How does a small protein grip a surface that is both charged and greasy? This site on a YCII-related domain-containing protein mixes acidic side chains, exposed leucines and a loop with accessible backbone. A binder has to cover nonpolar surface while compensating any polar groups that it cuts off from water.

The target sequence is: MTKQQFFFRLIPPRPTFAEDMDDDEQELMRQHITYMGEYFEAGTVLAYGPVQDPDGWFGIALLEVLHHDEAVQFAENDPTVLAGLNSYSIAPMHIAAARGFRAEPSA

The starting design, a helical minibinder of 92 residues, is: MSAFERFLAVIREGDKADITAEELIELMEKAYEDAGPELMAQYVGRGIRLLISRDPSPEVFERGKALLAKLADYNPTYIRYAAKQLKAAEEQ

Co-folded model of the target and the binder:
């Protein structure tokens, strides 16, 4: 069986979210980060992190799963989606190439 | 299909769902009775977000608050967040 790749976008409730989260929103985002890390260690998430868009930060993940339904279930079970904080979109993706990168603070 | 399964389908449709605030709160109440508080507490927040977008009447706001009160001990962070969103929408 051949795995497929999907682009997951996590959409915050407002453009200023990264700057003005309340305590509950911060706790939900901590749960989200744990969720992403677990699925990254499991191999479902190939890469993830925030996009620092000047019109508002949002999150992304590259997913590798067997079926579209698994990508939808991954998104539906994100703690922030379950809580009604964030919404999401999912699109099929073809990753033409990927390269490792440095995660250390050397810039 | 059960009321809980219909509720899950509705929140998955999100903004595209063909449902009024009155229909949605009734469905959520039935989903609570069908699935019980533990499971409903996991999904009610998405229901509240959708409910707010449907311009609820004062009666619908009261029913939403009553439902959340029944769920408060089952997922406190989700329920507290949902309650804050509902109250903010009521106050504009």
């Amino acid at each position: 069986m051949t795995k497929q790749q999907f682009f997951f976008r996590l959409i915050p409730p407002r453009p200023t979210f990264a700057e003005d989260m309340d305590d509950d929103e911060q706790e939900l985002m901590r749960q989200h980060i744990t969720y992403m890390g677990e699925y990254f260690e499991a191999g479902t998430v190939l890469a993830y992190g925030p996009v620092q868009d000047p019109d508002g930060w949002f999150g992304i993940a590259l997913l590798e799963v067997l079926h579209h339904d698994e990508a939808v279930q991954f998104a539906e079970n994100d703690p922030t989606v379950l809580a009604g904080l964030n919404s999401y979109s999912i699109a099929p993706m073809h990753i033409a190439a990927a390269r490792g990168f440095r995660a250390e603070p050397s810039a | 299909m059960s009321a809980f399964e219909r509720f899950l389908a509705v929140i998955r449709e999100g903004d595209k769902a063909d449902i009024t605030a009155e229909e949605l709160i009734e469905l959520m109440e039935k989903a609570y009775e069908d699935a019980g508080p533990e499971l409903m507490a996991q999904y009610v927040g998405r229901g509240i977000r959708l409910l707010i977008s449907r311009d609820p009447s004062p009666e619908v706001f009261e029913r939403g608050k009553a439902l959340l009160a029944k769920l408060a001990d089952y997922n406190p962070t989700y329920i507290r967040y949902a309650a804050k969103q509902l109250k903010a929408a009521e106050e504009q």

All structures here, and the direction of every change in binding, are computed predictions that no measurement has confirmed.

At the start, binder helix 3 sets Gln42, Tyr43 and Arg46 against target Leu82, with Arg49 beside the target loop at Gly84 and Leu85. Binder helix 5 lays Thr77, Tyr78 and Tyr81 on target Leu28, and Arg80 and Lys84 on target Asp24. Each variant is compared with the parent, meaning the best design so far.

## Methionine at 80

What happens on swapping arginine 80 to methionine in binder helix 5? The predicted effect is negative, and the parent stays. Arg80 rests against target Asp24 and forms a salt bridge with it, whereas methionine finds no lasting partner. Both side chains are long and flexible, so the missing charge is the likely cause.

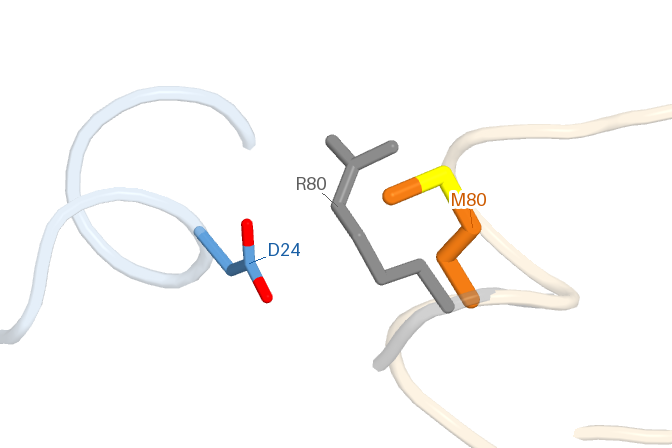
Arginine 80 to methionine beside target Asp24, with the old side chain gray, the new one orange and target residues blue, as in all close-ups. Here and below, any dashes link polar atoms that lie close in one sampled model; the text follows the consensus of the predictions, so the two can differ.

## Glutamate and phenylalanine

What comes of pairing arginine 12 to glutamate with lysine 84 to phenylalanine? The variant underperforms badly in silico and cannot be placed reliably on the target. In the parent, Lys84 of helix 5 forms salt bridges with target Asp22 and Asp24, while Arg12 of helix 1 grazes target Gln73 and Glu76. Both swaps remove positive charge near acids, and either could be responsible.

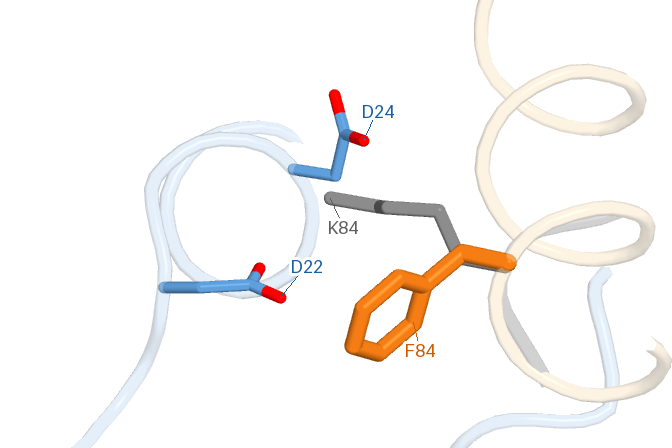
Lysine 84 to phenylalanine near target Asp22 and Asp24, with the variant laid onto the parent's pose.

## Glutamine and lysine

How does the binder respond to tyrosine 78 to glutamine plus arginine 80 to lysine? The predicted effect is strongly negative. Lys80 keeps the salt bridge to target Asp24, and Gln78 keeps the hydrogen bond to the backbone of target Pro79. However, the ring's packing against target Leu28 and Pro79 disappears, and binder Tyr81 stops resting on target Glu25. A polar amide may suit this nonpolar patch poorly, though the two swaps are not separated.

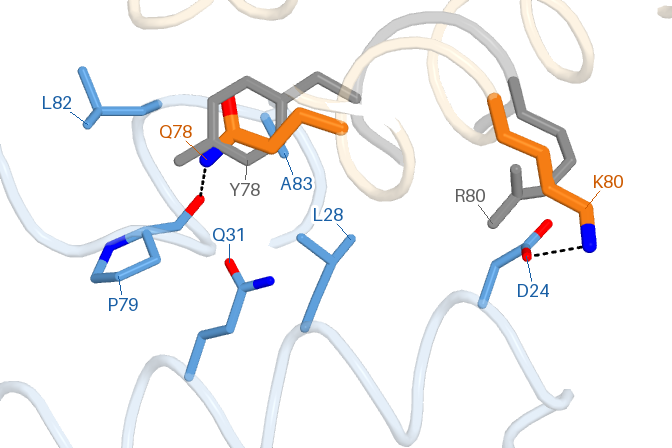
Tyrosine 78 to glutamine and arginine 80 to lysine, with target Asp24, Leu28, Pro79 and Leu82.

## Leucine at 78

And tyrosine 78 to leucine, alone? The predicted effect is roughly neutral, so the parent is kept. Leucine touches only target Ala83, giving up Leu28, Pro79 and Leu82, and binder Arg49 loses its hydrogen bond to the backbone of target Leu85. The tyrosine's many contacts apparently matter less than they seem to, at least when a nonpolar residue takes its place.

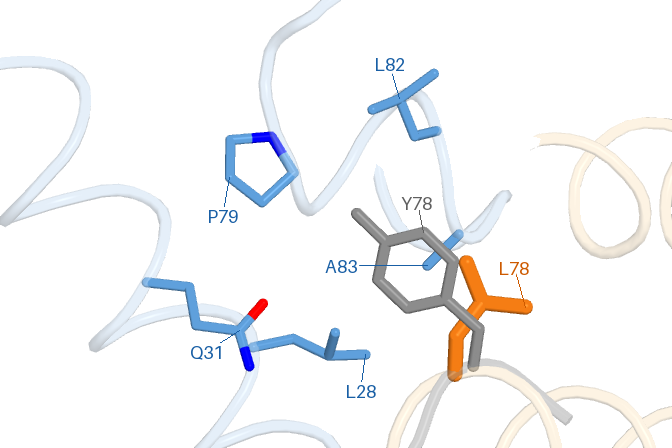
Tyrosine 78 to leucine among target Leu28, Pro79, Leu82 and Ala83.

## Tryptophan and aspartate

What follows from arginine 12 to tryptophan with tyrosine 78 to aspartate? In silico this variant underperforms by a wide margin, with no dependable binding arrangement. Aspartate would bring a charge to the nonpolar patch around target Leu28 and Leu82, where shedding water is probably costly. The bulky tryptophan at the interface's edge may also contribute.

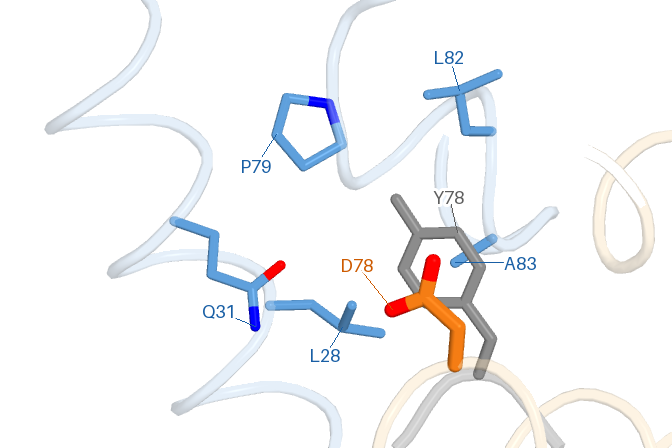
Tyrosine 78 to aspartate, with target Leu28, Pro79, Leu82 and Ala83.

## Tyrosine at 12

Does arginine 12 to tyrosine make a difference by itself? It does: the variant underperforms in silico. The ring settles against target Glu76, which arginine only brushed, so closer contact is no guarantee of improvement. A positive charge near that acid may be worth more than the packing.

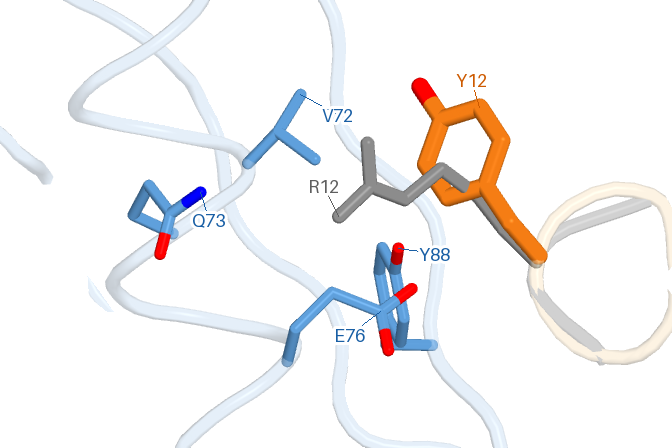
Arginine 12 to tyrosine near target Val72, Gln73, Glu76 and Tyr88.

## Across three helices

What if arginine 12 to lysine, glutamine 42 to methionine, tyrosine 78 to methionine and lysine 84 to asparagine come together? The predicted effect is large and negative, and the binder's placement becomes uncertain. Position 12 keeps its charge, and the methionines are plausible neighbours for target Leu82. Suspicion therefore falls on the short, neutral Asn84, which cannot form salt bridges with target Asp22 and Asp24, but its role is not isolated.

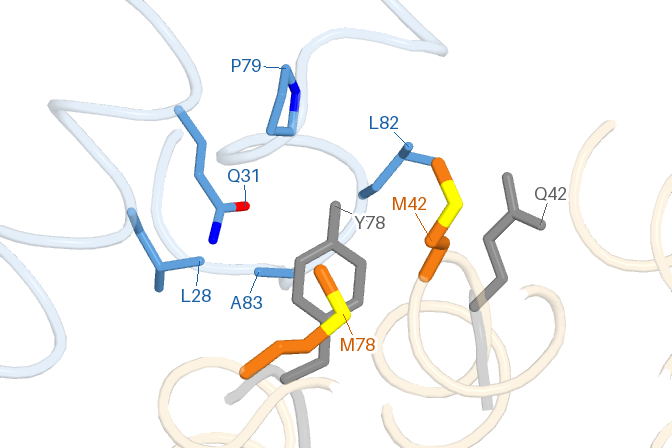
Tyrosine 78 to methionine and glutamine 42 to methionine, with target Leu28, Pro79 and Leu82.

## Lysine and proline

How do arginine 49 to lysine and arginine 80 to proline fare? Together they outperform the parent in silico, and both are carried forward. Lys49 still lies against target Gly84 but lacks arginine's hydrogen bonds to the loop backbone. Pro80 gives up the salt bridge to target Asp24, and binder Tyr81 loses its packing with target Glu25.

The one gain is a hydrogen bond from binder Thr77 to target Gln31. Proline restricts the backbone and might adjust how helix 5 sits, but the contacts do not really explain the improvement.

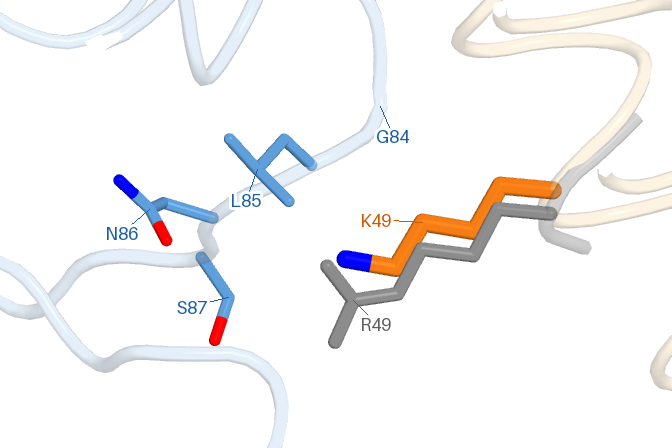
Arginine 49 to lysine beside target Gly84, Leu85, Asn86 and Ser87.

## Alanine and isoleucine

What results from glycine 45 to alanine with lysine 84 to isoleucine? The variant falls far short of its new parent in silico, and no trustworthy pose emerges. Isoleucine cannot replace lysine's salt bridges to target Asp22 and Asp24. Alanine also adds a methyl group where helix 3 skims target Leu82, Ala83 and Gly84, so crowding is another possibility.

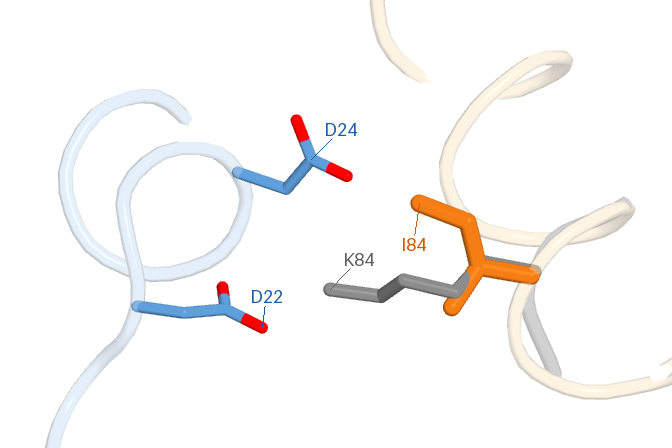
Lysine 84 to isoleucine near target Asp22 and Asp24, with the variant overlaid on the parent's pose.

## Arginine at 85

What does glutamine 85 to arginine do in helix 5? Its predicted effect is negative. Glutamine has no stable contact with the target, while arginine reaches the backbone of target Gly84 and forms a hydrogen bond. That gain does not account for the outcome; perhaps it fails to repay the cost of immobilizing a long, well-hydrated side chain.

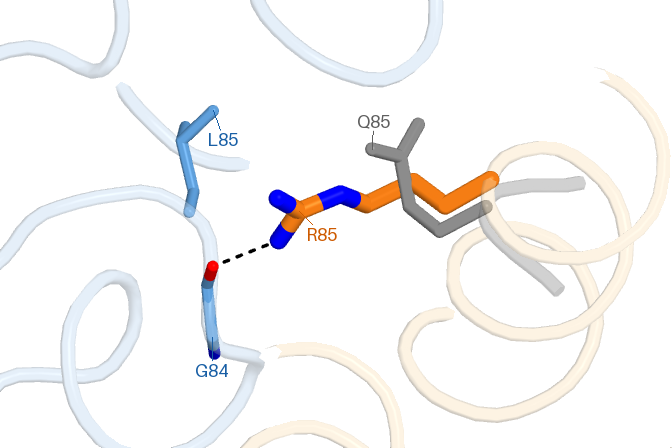
Glutamine 85 to arginine, with target Gly84 and Leu85.

## Valine and aromatic rings

How does the design take glutamine 42 to valine, lysine 49 to phenylalanine, threonine 77 to tyrosine and tyrosine 81 to phenylalanine? It underperforms severely in silico, and it docks differently. Binder Phe49 and Phe81 now meet target Arg30 and Ile33, Tyr77 lies on target Pro50 and Trp57, and Val42 just reaches target Phe40. These positions previously faced target Leu28, Gln31 and the region from Leu82 to Leu85. A greasier face may have lost the polar pattern that specifies where it sits.

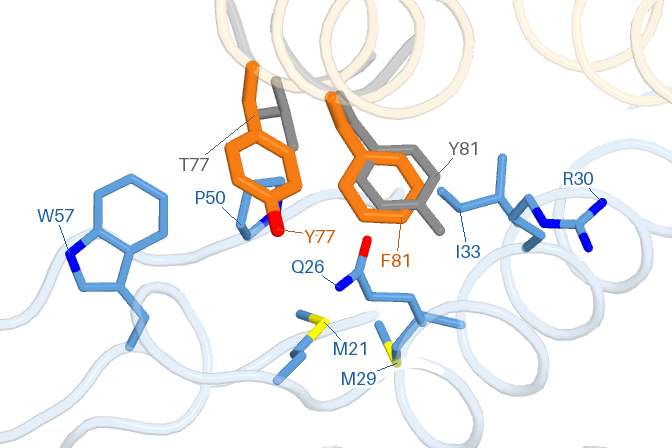
Tyrosine 81 to phenylalanine and threonine 77 to tyrosine near target Arg30, Ile33, Pro50 and Trp57, with the parent laid onto the new pose.

## Histidine at 43

What about tyrosine 43 to histidine in helix 3? The predicted effect is positive, and this variant becomes the parent. Tyrosine leans on target Leu82, whereas the smaller, more polar histidine hardly reaches it. The credit belongs to this swap, although the reduced contact offers no clear reason for it.

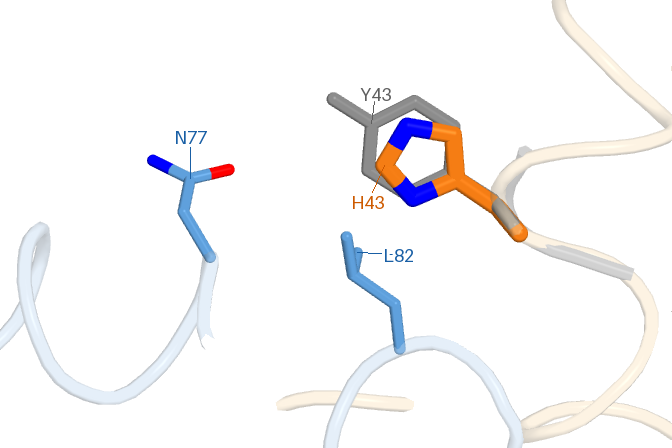
Tyrosine 43 to histidine near target Asn77 and Leu82.

## Positions 40 and 46

Where do methionine 40 to leucine and arginine 46 to lysine lead? They produce a strongly negative predicted effect. Lys46 preserves the salt bridge to target Glu76 and the contact with Leu82, but loses target Val81. Position 40, also in helix 3, has no persistent target contact before or after. Arginine's broad, flat tip may fit better, or Leu40 may disturb the binder's own packing.

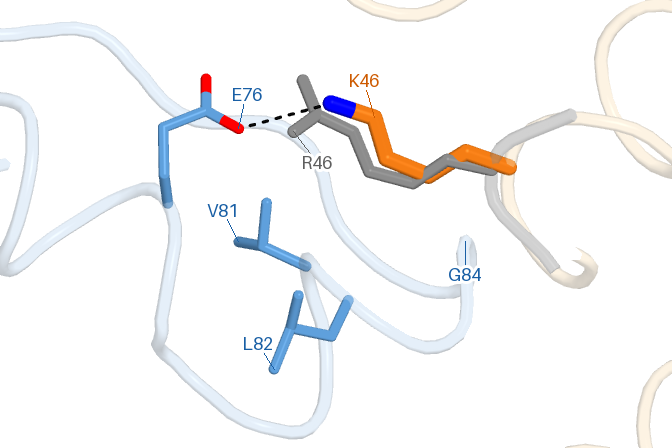
Arginine 46 to lysine, with target Glu76, Val81, Leu82 and Gly84.

## Positions 46 and 81

And if arginine 46 to lysine comes with tyrosine 81 to phenylalanine instead? The variant underperforms in silico, though less sharply. Lys46 retains target Glu76, Val81 and Leu82 as partners and adds a backbone-to-backbone hydrogen bond with Leu82. Phe81 keeps target Leu28 and Leu85 and adds Ala83. These contacts leave the decline unexplained, and either swap could be behind it.

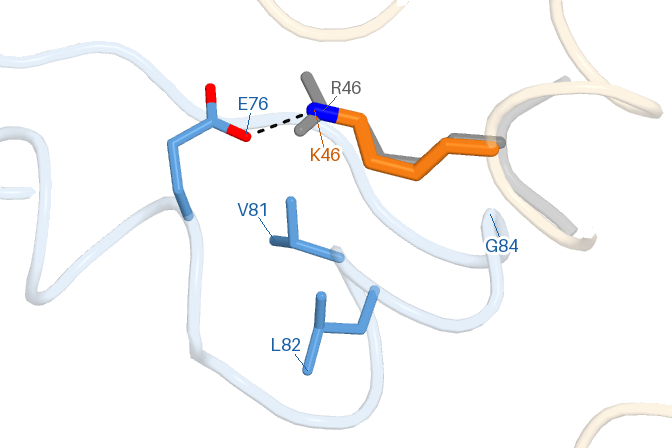
Arginine 46 to lysine in this variant, beside target Glu76, Val81 and Leu82.

## Charge and size in helices 3 and 5

What is the result of arginine 46 to glutamate, lysine 49 to isoleucine, tyrosine 81 to tryptophan and lysine 84 to arginine? The predicted effect is heavily negative, leaving no well-defined complex. Glu46 would face target Glu76, probably turning attraction into repulsion. The binder also loses a charge beside target Gly84 and gains bulk at positions 81 and 84, so the blame cannot be assigned to one swap.

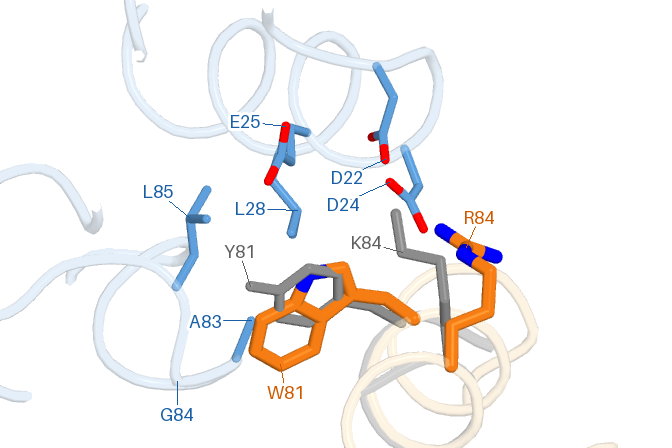
Tyrosine 81 to tryptophan and lysine 84 to arginine near target Asp22, Asp24, Leu28 and Leu85, with the variant laid onto the parent's pose.

## Around the target's leucines

How does a variant with glutamine 42 to lysine, arginine 46 to isoleucine, tyrosine 78 to glutamate and tyrosine 81 to glycine compare? It greatly underperforms in silico, and its position on the target is unresolved. The swaps remove the salt bridge to target Glu76 and both rings covering target Leu28, while placing charges near target Leu82. Glycine may also loosen helix 5, and any of these changes could contribute.

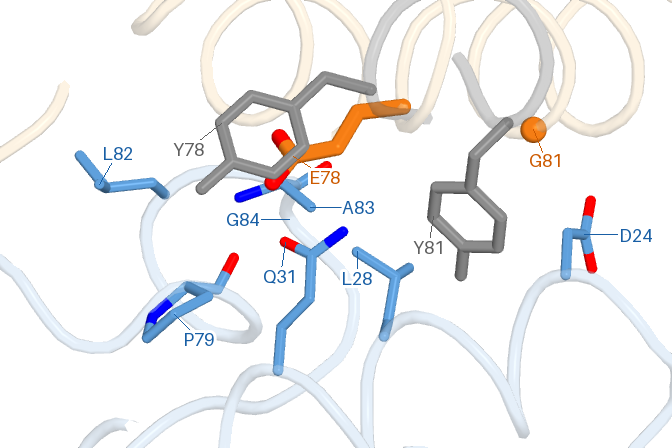
Tyrosine 78 to glutamate and tyrosine 81 to glycine near target Leu28, Pro79 and Leu82, with the variant overlaid on the parent's pose.

## Helices 4 and 5

What happens with alanine 69 to lysine, tyrosine 78 to alanine, proline 80 to arginine and glutamine 85 to arginine? This variant outperforms the parent in silico, and all four swaps are kept. Arg80 restores the salt bridge to target Asp24, and Arg85 hydrogen bonds to the backbone of target Gly84. Ala78 only grazes target Leu28 and Ala83, while position 69 in helix 4 still has no settled target partner. Binder Thr77 trades its bond to target Gln31 for packing against Asp24 and Glu27, and binder Tyr81 regains target Glu25.

Added positive charge plausibly suits the acidic site, and a smaller residue at 78 may let helix 5 settle differently. No swap can claim the gain alone, particularly as Arg85 by itself underperforms in an earlier parent.

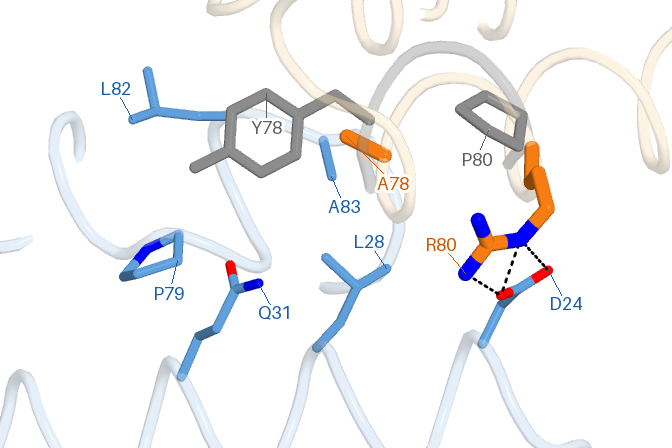
Tyrosine 78 to alanine and proline 80 to arginine, with target Asp24, Leu28, Pro79 and Ala83.

## The resulting design

That last variant is the best overall, and it far outperforms the starting design in silico, with a confidently modelled interface. It differs from the start by His43, Lys49, Lys69, Ala78 and Arg85, while position 80 is arginine once again.

Its sequence is: MSAFERFLAVIREGDKADITAEELIELMEKAYEDAGPELMAQHVGRGIKLLISRDPSPEVFERGKALLKKLADYNPTAIRYAAKRLKAAEEQ

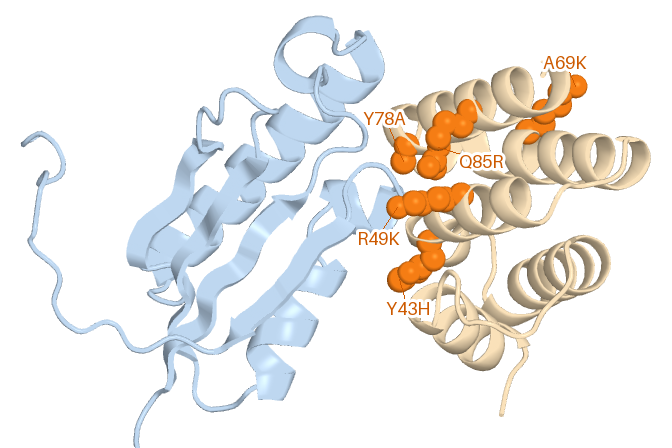
The whole final complex, with the target pale blue, the binder pale orange and side chains that differ from the start as orange spheres.

## What does this target want?

The predictions favor positive charges flanking a nonpolar centre. On one side, binder Lys84 pairs with target Asp22 and Asp24, and binder Arg80 with Asp24. On the other, binder Arg46 pairs with target Glu76 while lying across Val81 and Leu82, and binder Arg12 also touches Glu76. Every variant that replaces Arg46 or Lys84 underperforms in silico, though always with other swaps present. Arginine is preferred to methionine at 80, but one improved variant does without it.

Between the charges, the favored design has Thr77 and the aromatic Tyr81 on target Leu28, with Tyr81 also covering target Glu25 and Leu85. Binder Lys49 and Arg85 meet the target loop at Gly84, each supported only in combination with other swaps. Histidine is favored over tyrosine at 43. Position 78 needs no ring, since leucine is tolerated and alanine appears in the best design.

The predictions argue against acidic residues at binder positions 12, 46 and 78, glutamine at 78, neutral residues at 84 and a broad replacement of polar side chains with greasy ones, although each of these warnings rests on variants carrying several swaps.